Recognition of a GYD domain by a nanobody

A protein surface that mixes charged side chains, exposed backbone and small nonpolar patches poses an awkward chemical problem: a binder must cover the patches while repaying each polar group for the water it displaces. The target here, an archaeal GYD domain-containing protein, presented such a surface where a helix led through a loop into a strand. The binder was a nanobody. All structures and outcomes described here were predicted by computation and remain unverified by experiment.

Target sequence: MHFVTLIRFKKKLTKEDVDRTDRIIRENPSVKVREMLWTFGHYDGILVAEAPDAETYLKFILQFTDYLSTETLAAFPREQALKLAGLR

Starting nanobody sequence: EVQLVESGGGLVQPGGSLRLSCTTSTSITSINSMGWYRQAPGKQRELVASISSSGSTYYADSMKGRFTISRDNARNTVFLEMNNLTTEDTAVYYCNAFLWSSYGRGTDYWGQGTQVTVSS

The two are predicted to dock like this:
């Protein structure tokens, strides 16, 4: 399943927060982080990922919620979405 | 570019065991995670088990207690030990390597797959 998580920092991030984020990603091999970008607007970051199911992804995201505010979207590849909408 | 070679598939009776191997063309310590996926006829490819470079593991719920993923860094090899096999485990098993870079991009590499058939 595909997910997009919109991120706002709850505080100014430290090197320790970045190291912790990297460790959580490394320790959850069922979640494939496709893209991770810092953004300059209402959101501070975007995470594009794949996981086997929503429960697995939620367990992964909950490890960040003490220092990151998150909004997660279920997502579909463009061609899959077009087929479901009857546009392909 | 990472190339993956699976081996160890075959025909086995219900209740039997198999060990799958996946050897990589690069050091597995530089790969973010290695994993095994399977695809049965008419089904989508599903994650079976994965192991991180630090040794953290994941197992799909239906495989817990029956399957064990492990790694041998010196041989650049990841193993899947499969025990108490049933006909529901019949599928092509694919090795996967996932590389995530500090540039914030992840890339998959796949093996060609190895057939596992569980039948009487």
């Amino acid at each position: 399943m595909h997910f997009v998580t919109l991120i706002r920092f709850k505080k100014k991030l430290t090197k320790e927060d970045v190291d912790r984020t990297d460790r959580i990603i490394r320790e959850n091999p069922s979640v494939k982080v496709r893209e991770m970008l810092w953004t300059f607007g209402h959101y501070d970051g975007i995470l594009v990922a794949e996981a086997p199911d929503a429960e697995t992804y939620l367990k992964f995201i909950l490890q960040f919620t003490d220092y990151l505010s998150t909004e997660t979207l279920a997502a579909f590849p463009r061609e899959q979405a077009l087929k479901l909408a009857g546009l392909r | 570019e990472v190339q993956l070679v699976e081996s160890g598939g075959g025909l086995v009776q219900p209740g039997g065991s198999l060990r799958l191997s996946c050897t990589t063309s690069t050091s597995i310590t530089s790969i973010n995670s290695m994993g095994w996926y399977r695809q049965a006829p008419g089904k989508q490819r599903e994650l079976v088990a994965s192991i991180s470079s630090s040794g953290s593991t994941y197992y799909a719920d239906s495989m817990k207690g029956r399957f064990t993923i492990s790694r041998d860094n010196a041989r650049n090899t990841v193993f899947l030990e499969m025990n108490n096999l049933t006909t529901e485990d019949t599928a092509v098993y694919y090795c996967n390597a996932f590389l995530w870079s500090s540039y914030g991009r992840g890339t998959d590499y796949w093996g060609q797959g190895t057939q596992v058939t569980v039948s009487s």

Residues were numbered sequentially along each chain, without an antibody numbering scheme. In the starting design, the first running best, the binder's CDR2 loop lay against the target's helix end and loop, from R26 to S30. Its CDR3 loop followed the target strand from K32 to M36, while its framework residues Y37 and L47 also reached the site.

The first design made the replacement Y58T in CDR2, where tyrosine had rested against target S30 and P52. The variant's predicted grip on the target was far looser than before. No reliable bound arrangement emerged. Threonine was probably too short to cover the surface that the flat ring had spanned.

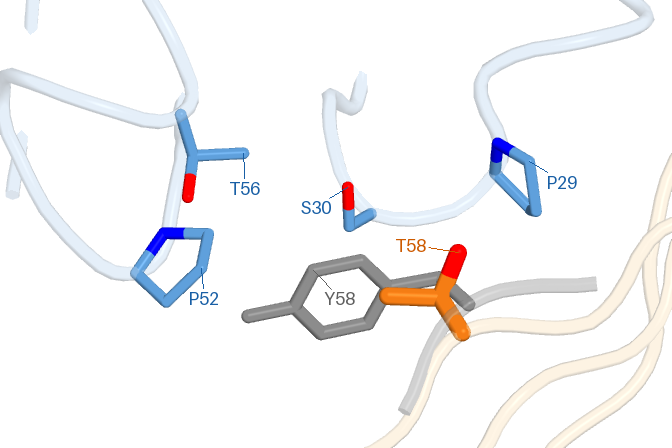
Y58T beside target P29, S30, P52 and T56, with the old side chain in gray, the new one in orange and target residues in blue. Throughout, dashed lines are the polar contacts of just the one model drawn; only those that persist from model to model count as bonds in the text.

The next design combined N32V in CDR1 with S53F, S56G and G106F. Binder N32 and S53 had grazed target R26, S56 had lain against target E27, and G106 had shared a backbone hydrogen bond with target R34. If tested, this combination should come out far behind the running best. It could not be placed on the target with confidence, and no single replacement could be blamed.

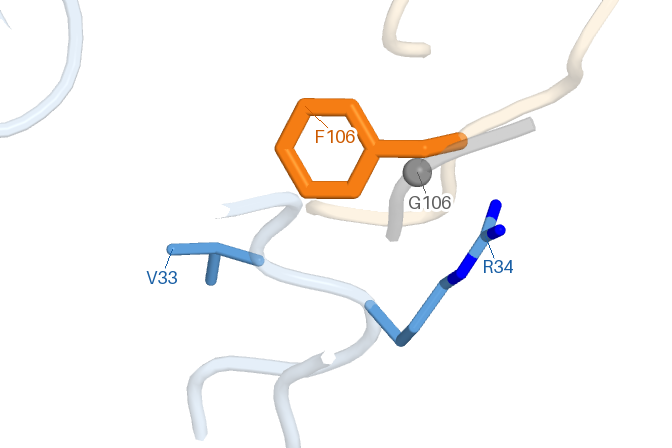
G106F with target V33 and R34.

Y58K exchanged the ring that covered target S30 and P52 for a flexible, positively charged chain. The replacement was predicted to compromise affinity severely. With no dependable complex to inspect, one could only infer that lysine's length was a poor substitute for a broad, rigid face.

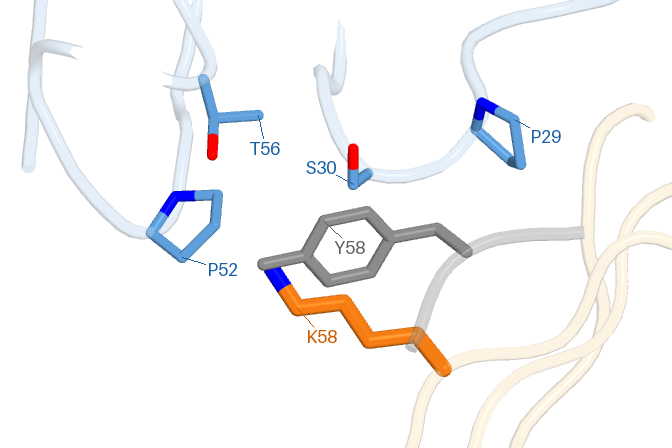
Y58K with target P29, S30, P52 and T56.

R105P put proline into CDR3, where arginine had leaned on target E35 and formed a salt bridge with it. The modelled grip was looser than before. Proline only brushed target R34 and E35, and target M36 lost both its contact with binder W100 and its backbone hydrogen bond with binder G104. Besides removing a charge pair, the constrained ring probably disturbed the loop's path along the strand.

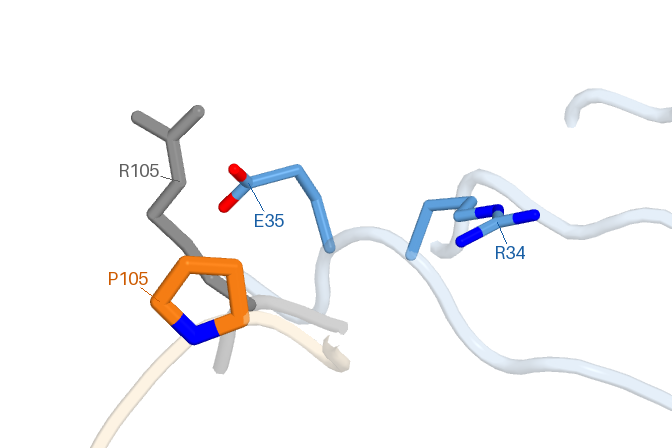
R105P with target R34 and E35.

S53E introduced a carboxylate in CDR2, where serine had scarcely reached target R26. In a test, it would be expected to finish level with the running best. Glutamate formed a salt bridge with that arginine, and binder G106 gained a backbone hydrogen bond with target V33. However, binder S56, F98 and W100 lost contact with target E27, R34 and M36, respectively. The gains and losses may have cancelled, and exposed salt bridges often yield little because both partners are already well hydrated. The replacement was not kept.

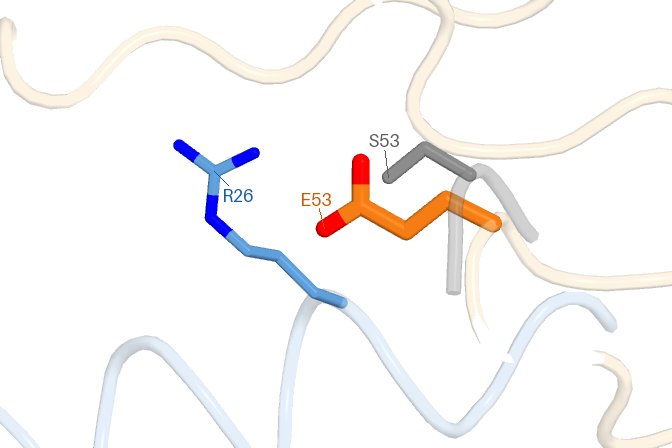
S53E with target R26.

N32T altered the CDR1 asparagine that also lay at the fringe of target R26. This replacement was predicted to boost affinity, and the design became the running best. Threonine now packed against the arginine. Contacts elsewhere shifted just as they had with S53E, which suggested that the benefit was local, perhaps from fitting a compact, branched side chain against the arginine's hydrocarbon stem.

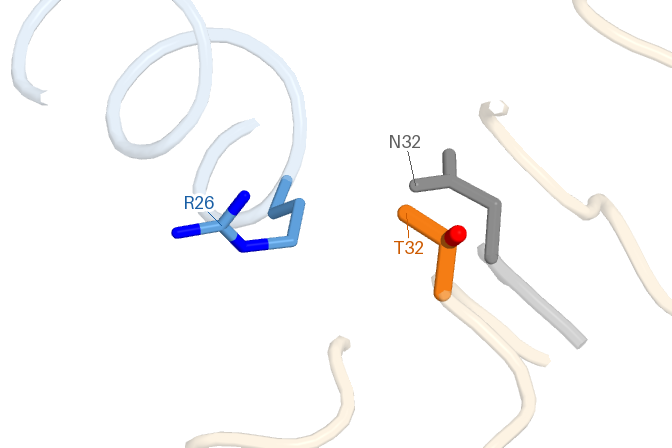
N32T with target R26.

With N32T in place, F98Y added a hydroxyl to the CDR3 ring that sat on target K32 and V33. The computed grip was tighter than before, and this replacement was also carried forward. Tyrosine preserved the packing and formed a hydrogen bond to the backbone of target V33, while binder W100 regained contact with target M36. The likely advantage was that a backbone polar group found a partner at no cost to the ring's fit.

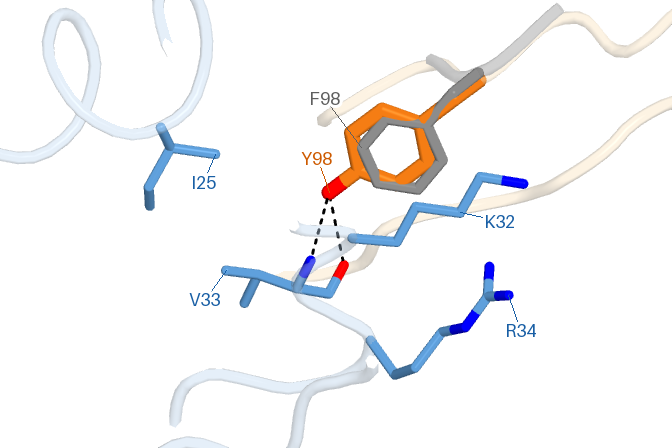
F98Y with target I25, K32, V33 and R34.

Y58N placed a small amide where the binder's tyrosine had covered target S30 and P52. If tested, it should fall far behind the running best. Asparagine made no lasting contact with the target. Binder S50 also lost its hydrogen bond and packing with target P29, and binder Y37 no longer packed against target K32, suggesting that the ring had helped to seat its neighbours.

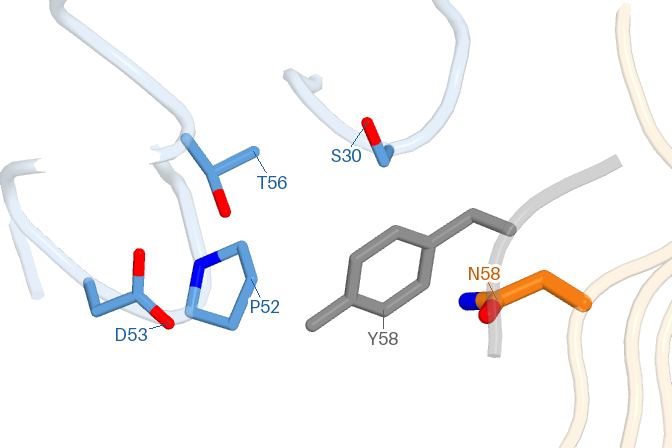
Y58N with target S30, P52, D53 and T56.

G106E gave an acidic side chain to a CDR3 position whose backbone had been hydrogen-bonded to those of target V33 and R34. The replacement was predicted to leave affinity about unchanged, and it was not retained. Glutamate lay against target R34 and formed a salt bridge with it, but the backbone bonds disappeared, as did that between binder G104 and target M36. Farther away, binder Y58 reached target T56, W100 exchanged a hydrogen bond to target D22 for packing, and Y37 lost its packing on target K32. Backbone pairing seemed to have been traded for contacts of similar worth.

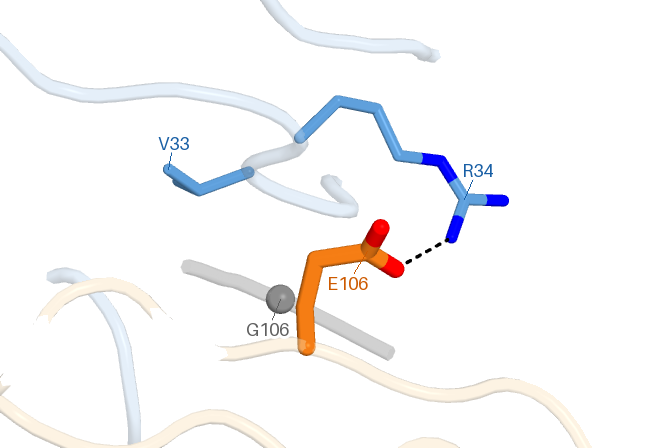
G106E with target V33 and R34.

Y58Q substituted a longer amide for the ring on target S30 and P52. The variant's predicted hold was much looser than that of the running best. Glutamine touched target N28, P29 and S30, with hydrogen bonds to both the side chain and the backbone of that serine. Yet it left target P52, and binder S50 and G106 lost their bonds to the backbone of target P29 and V33, respectively. The new polar contacts, made in competition with water, apparently could not repay these losses.

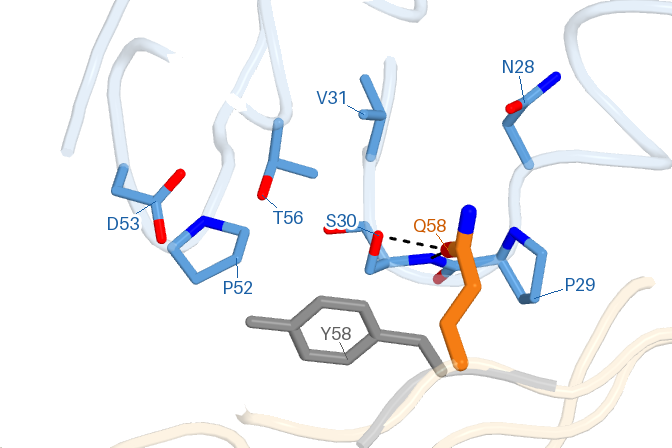
Y58Q with target N28, P29, S30, P52 and neighbouring residues.

D108K reversed the charge of the CDR3 aspartate that had rested on target K32 and formed salt bridges with target K32 and R34. Put to the test, this design should trail the running best by a wide margin. No trustworthy binding geometry was found. The likely cause was repulsion, since a positive charge now faced the basic side chains that aspartate had balanced.

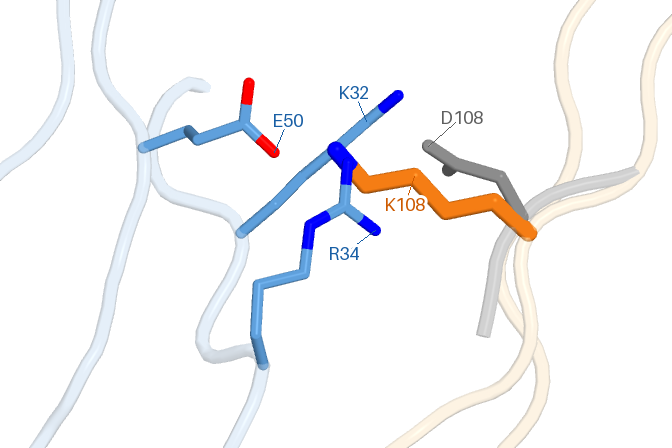
D108K, laid onto the earlier design's pose, with target K32, R34 and E50.

G106D placed the shorter acid at the glycine that paired with the backbone of target V33 and R34. Computed affinity was essentially unaffected, and glycine stayed. Like glutamate, aspartate packed against target R34 and formed a salt bridge, while the backbone bonds at binder positions 104 and 106 were lost. The more distant shifts also recurred, so the trade appeared insensitive to the length of the acid.

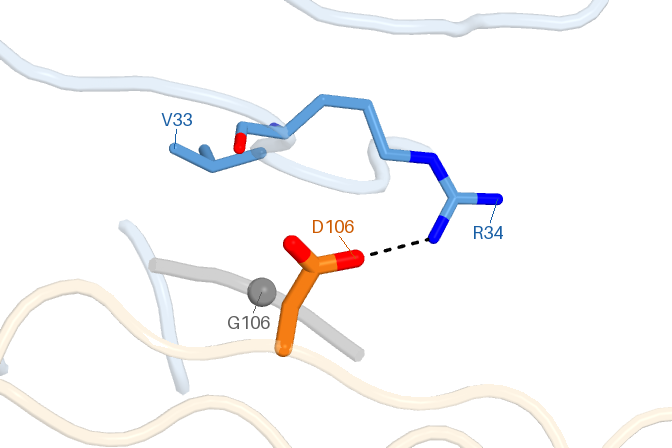
G106D with target V33 and R34.

Another design combined S33T, S54I, W100L and Y103G across the CDRs. Binder S33 had rested on target P29, S54 had skimmed target E27, and Y103 had lacked a steady partner. Binder W100 had covered target I25, V33 and M36 and formed a hydrogen bond with target D22. The predicted grip was tighter than before, and this design became the running best.

Threonine kept the contact with target P29, and isoleucine settled against target R26 and E27. Leucine held only target I25 and V33, while glycine lightly touched target M36. Binder S52 gained a hydrogen bond to the backbone of target R26 and S56 returned to target E27, although T32 lost its packing on target R26 and G106 its bond with target V33. A closer fit of CDR2 against the helix end was a plausible explanation, but the credit could not be divided among the replacements.

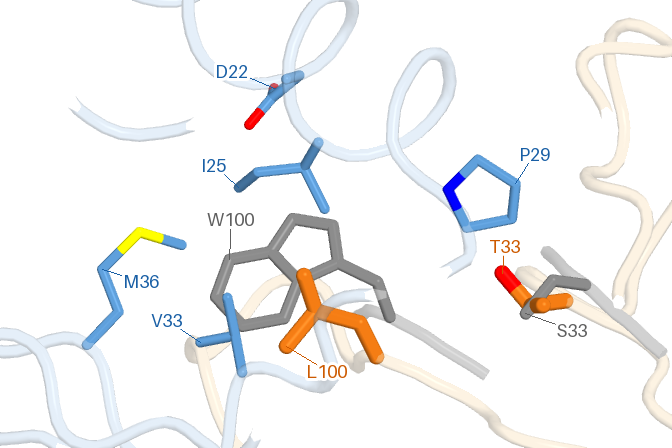
W100L and S33T with target D22, I25, P29, V33 and M36.

On this background, S50R, S56T, Y58F and Y98R were made together. Binder S50 had touched target P29 and bonded to its backbone, S56 had met target E27 and P29, and Y58 had covered target S30 and P52. Binder Y98 had lain on target K32 and V33, bonded to the latter's backbone. If tested, the design should come out well behind the running best. It yielded no convincing complex. New arginines near the target's basic strand may have been unfavorable, but the individual effects, including that of removing the hydroxyl from binder Y58, remained unresolved.

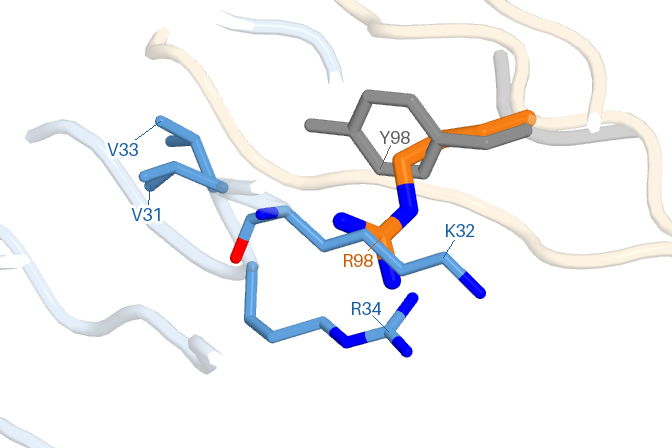
Y98R, laid onto the earlier design's pose, with target V31, K32, V33 and R34.

S50F changed only the CDR2 serine that touched target P29 and bonded to its backbone. The replacement was predicted to compromise affinity. Phenylalanine spread across target P29, S30 and K32 without the hydrogen bond, while binder L47 and D108 lost their packing on target S30 and K32, respectively. The ring probably crowded its neighbours and left a backbone polar group unsatisfied.

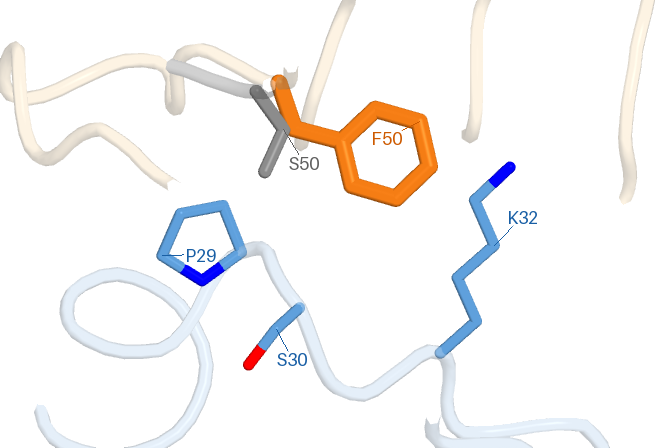
S50F with target P29, S30 and K32.

S50I, S53G, I54H and T57I together recast CDR2. Binder S50 had supplied the bond to target P29, I54 had lain on target R26 and E27, and S53 and T57 had made glancing contact with target R26 and P29, respectively. The modelled grip was far looser than before. Binder I50 touched target P29 without a hydrogen bond, H54 packed and bonded with target R26 but left E27, and G53 and I57 found no stable partners. Binder L47, S52 and S56 also lost interactions with target S30, R26 and E27, respectively. The loop seemed less well seated, though no one replacement was isolated as the cause.

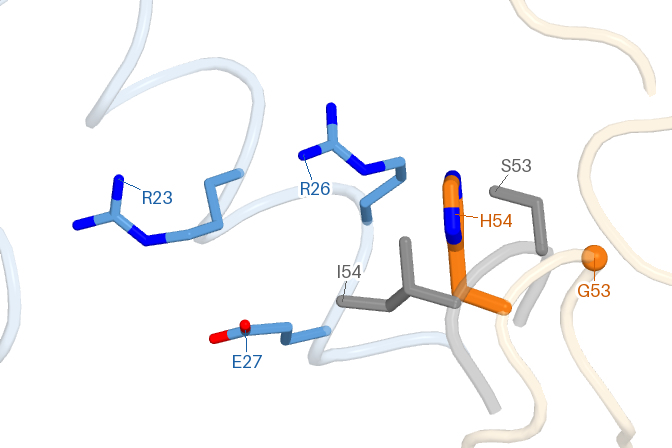
I54H and S53G with target R23, R26 and E27.

S52W put tryptophan in place of the CDR2 serine that nestled against target R26 and P29 and bonded to the arginine's backbone. In a test, it would be expected to finish far behind the running best. Its position on the target could not be established. The indole was presumably too large for the space and unable to reproduce the close hydrogen bond of a small hydroxyl.

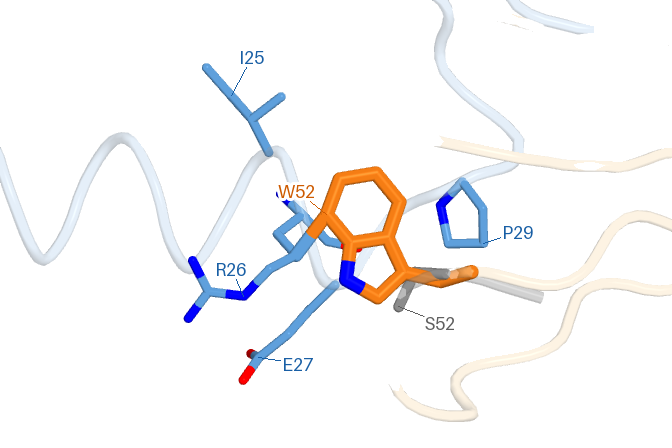
S52W with target I25, R26, E27 and P29.

The best design overall carried N32T, F98Y and the jointly introduced S33T, S54I, W100L and Y103G. It was predicted to bind far better than the starting nanobody, with a confidently modelled interface.

Final nanobody sequence: EVQLVESGGGLVQPGGSLRLSCTTSTSITSITTMGWYRQAPGKQRELVASISSIGSTYYADSMKGRFTISRDNARNTVFLEMNNLTTEDTAVYYCNAYLLSSGGRGTDYWGQGTQVTVSS

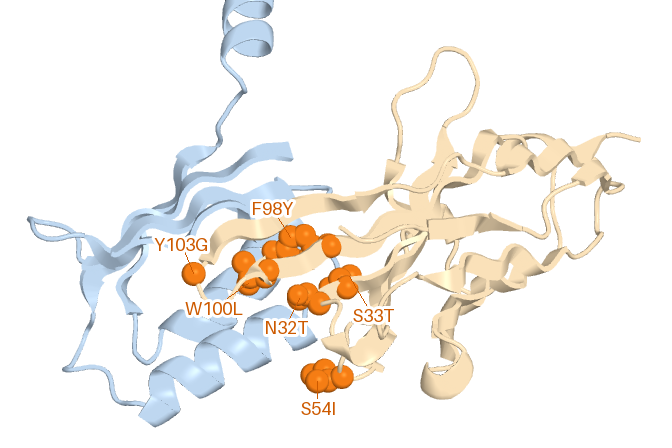
The whole final complex, with the target in pale blue, the binder in pale orange and side chains that differ from the start as orange spheres.

Against the target's helix end and loop, the predictions favored tyrosine at binder position 58, covering target S30 and P52, and small hydroxyl side chains at positions 50 and 52, bonding to the backbone of target P29 and R26. Threonine was preferred to asparagine at binder position 32. Binder T33, I54, L100 and G103 were favored as a group, with the aliphatic side chains lying on target R26 and E27 and on target I25 and V33.

Along the target strand, the predictions favored tyrosine at binder position 98 for packing joined to a backbone hydrogen bond, arginine at 105 opposite target E35, and aspartate at 108 opposite target K32 and R34. Binder Y37 and N96 also bonded to target K32, and the glycines at 104 and 106 paired with the strand's backbone. Added salt bridges from binder positions 53 and 106 brought no predicted gain. The changes to avoid, on this computed evidence, were a nonaromatic polar residue at binder position 58, bulk at 50 or 52, proline at 105 and a positive charge at 108.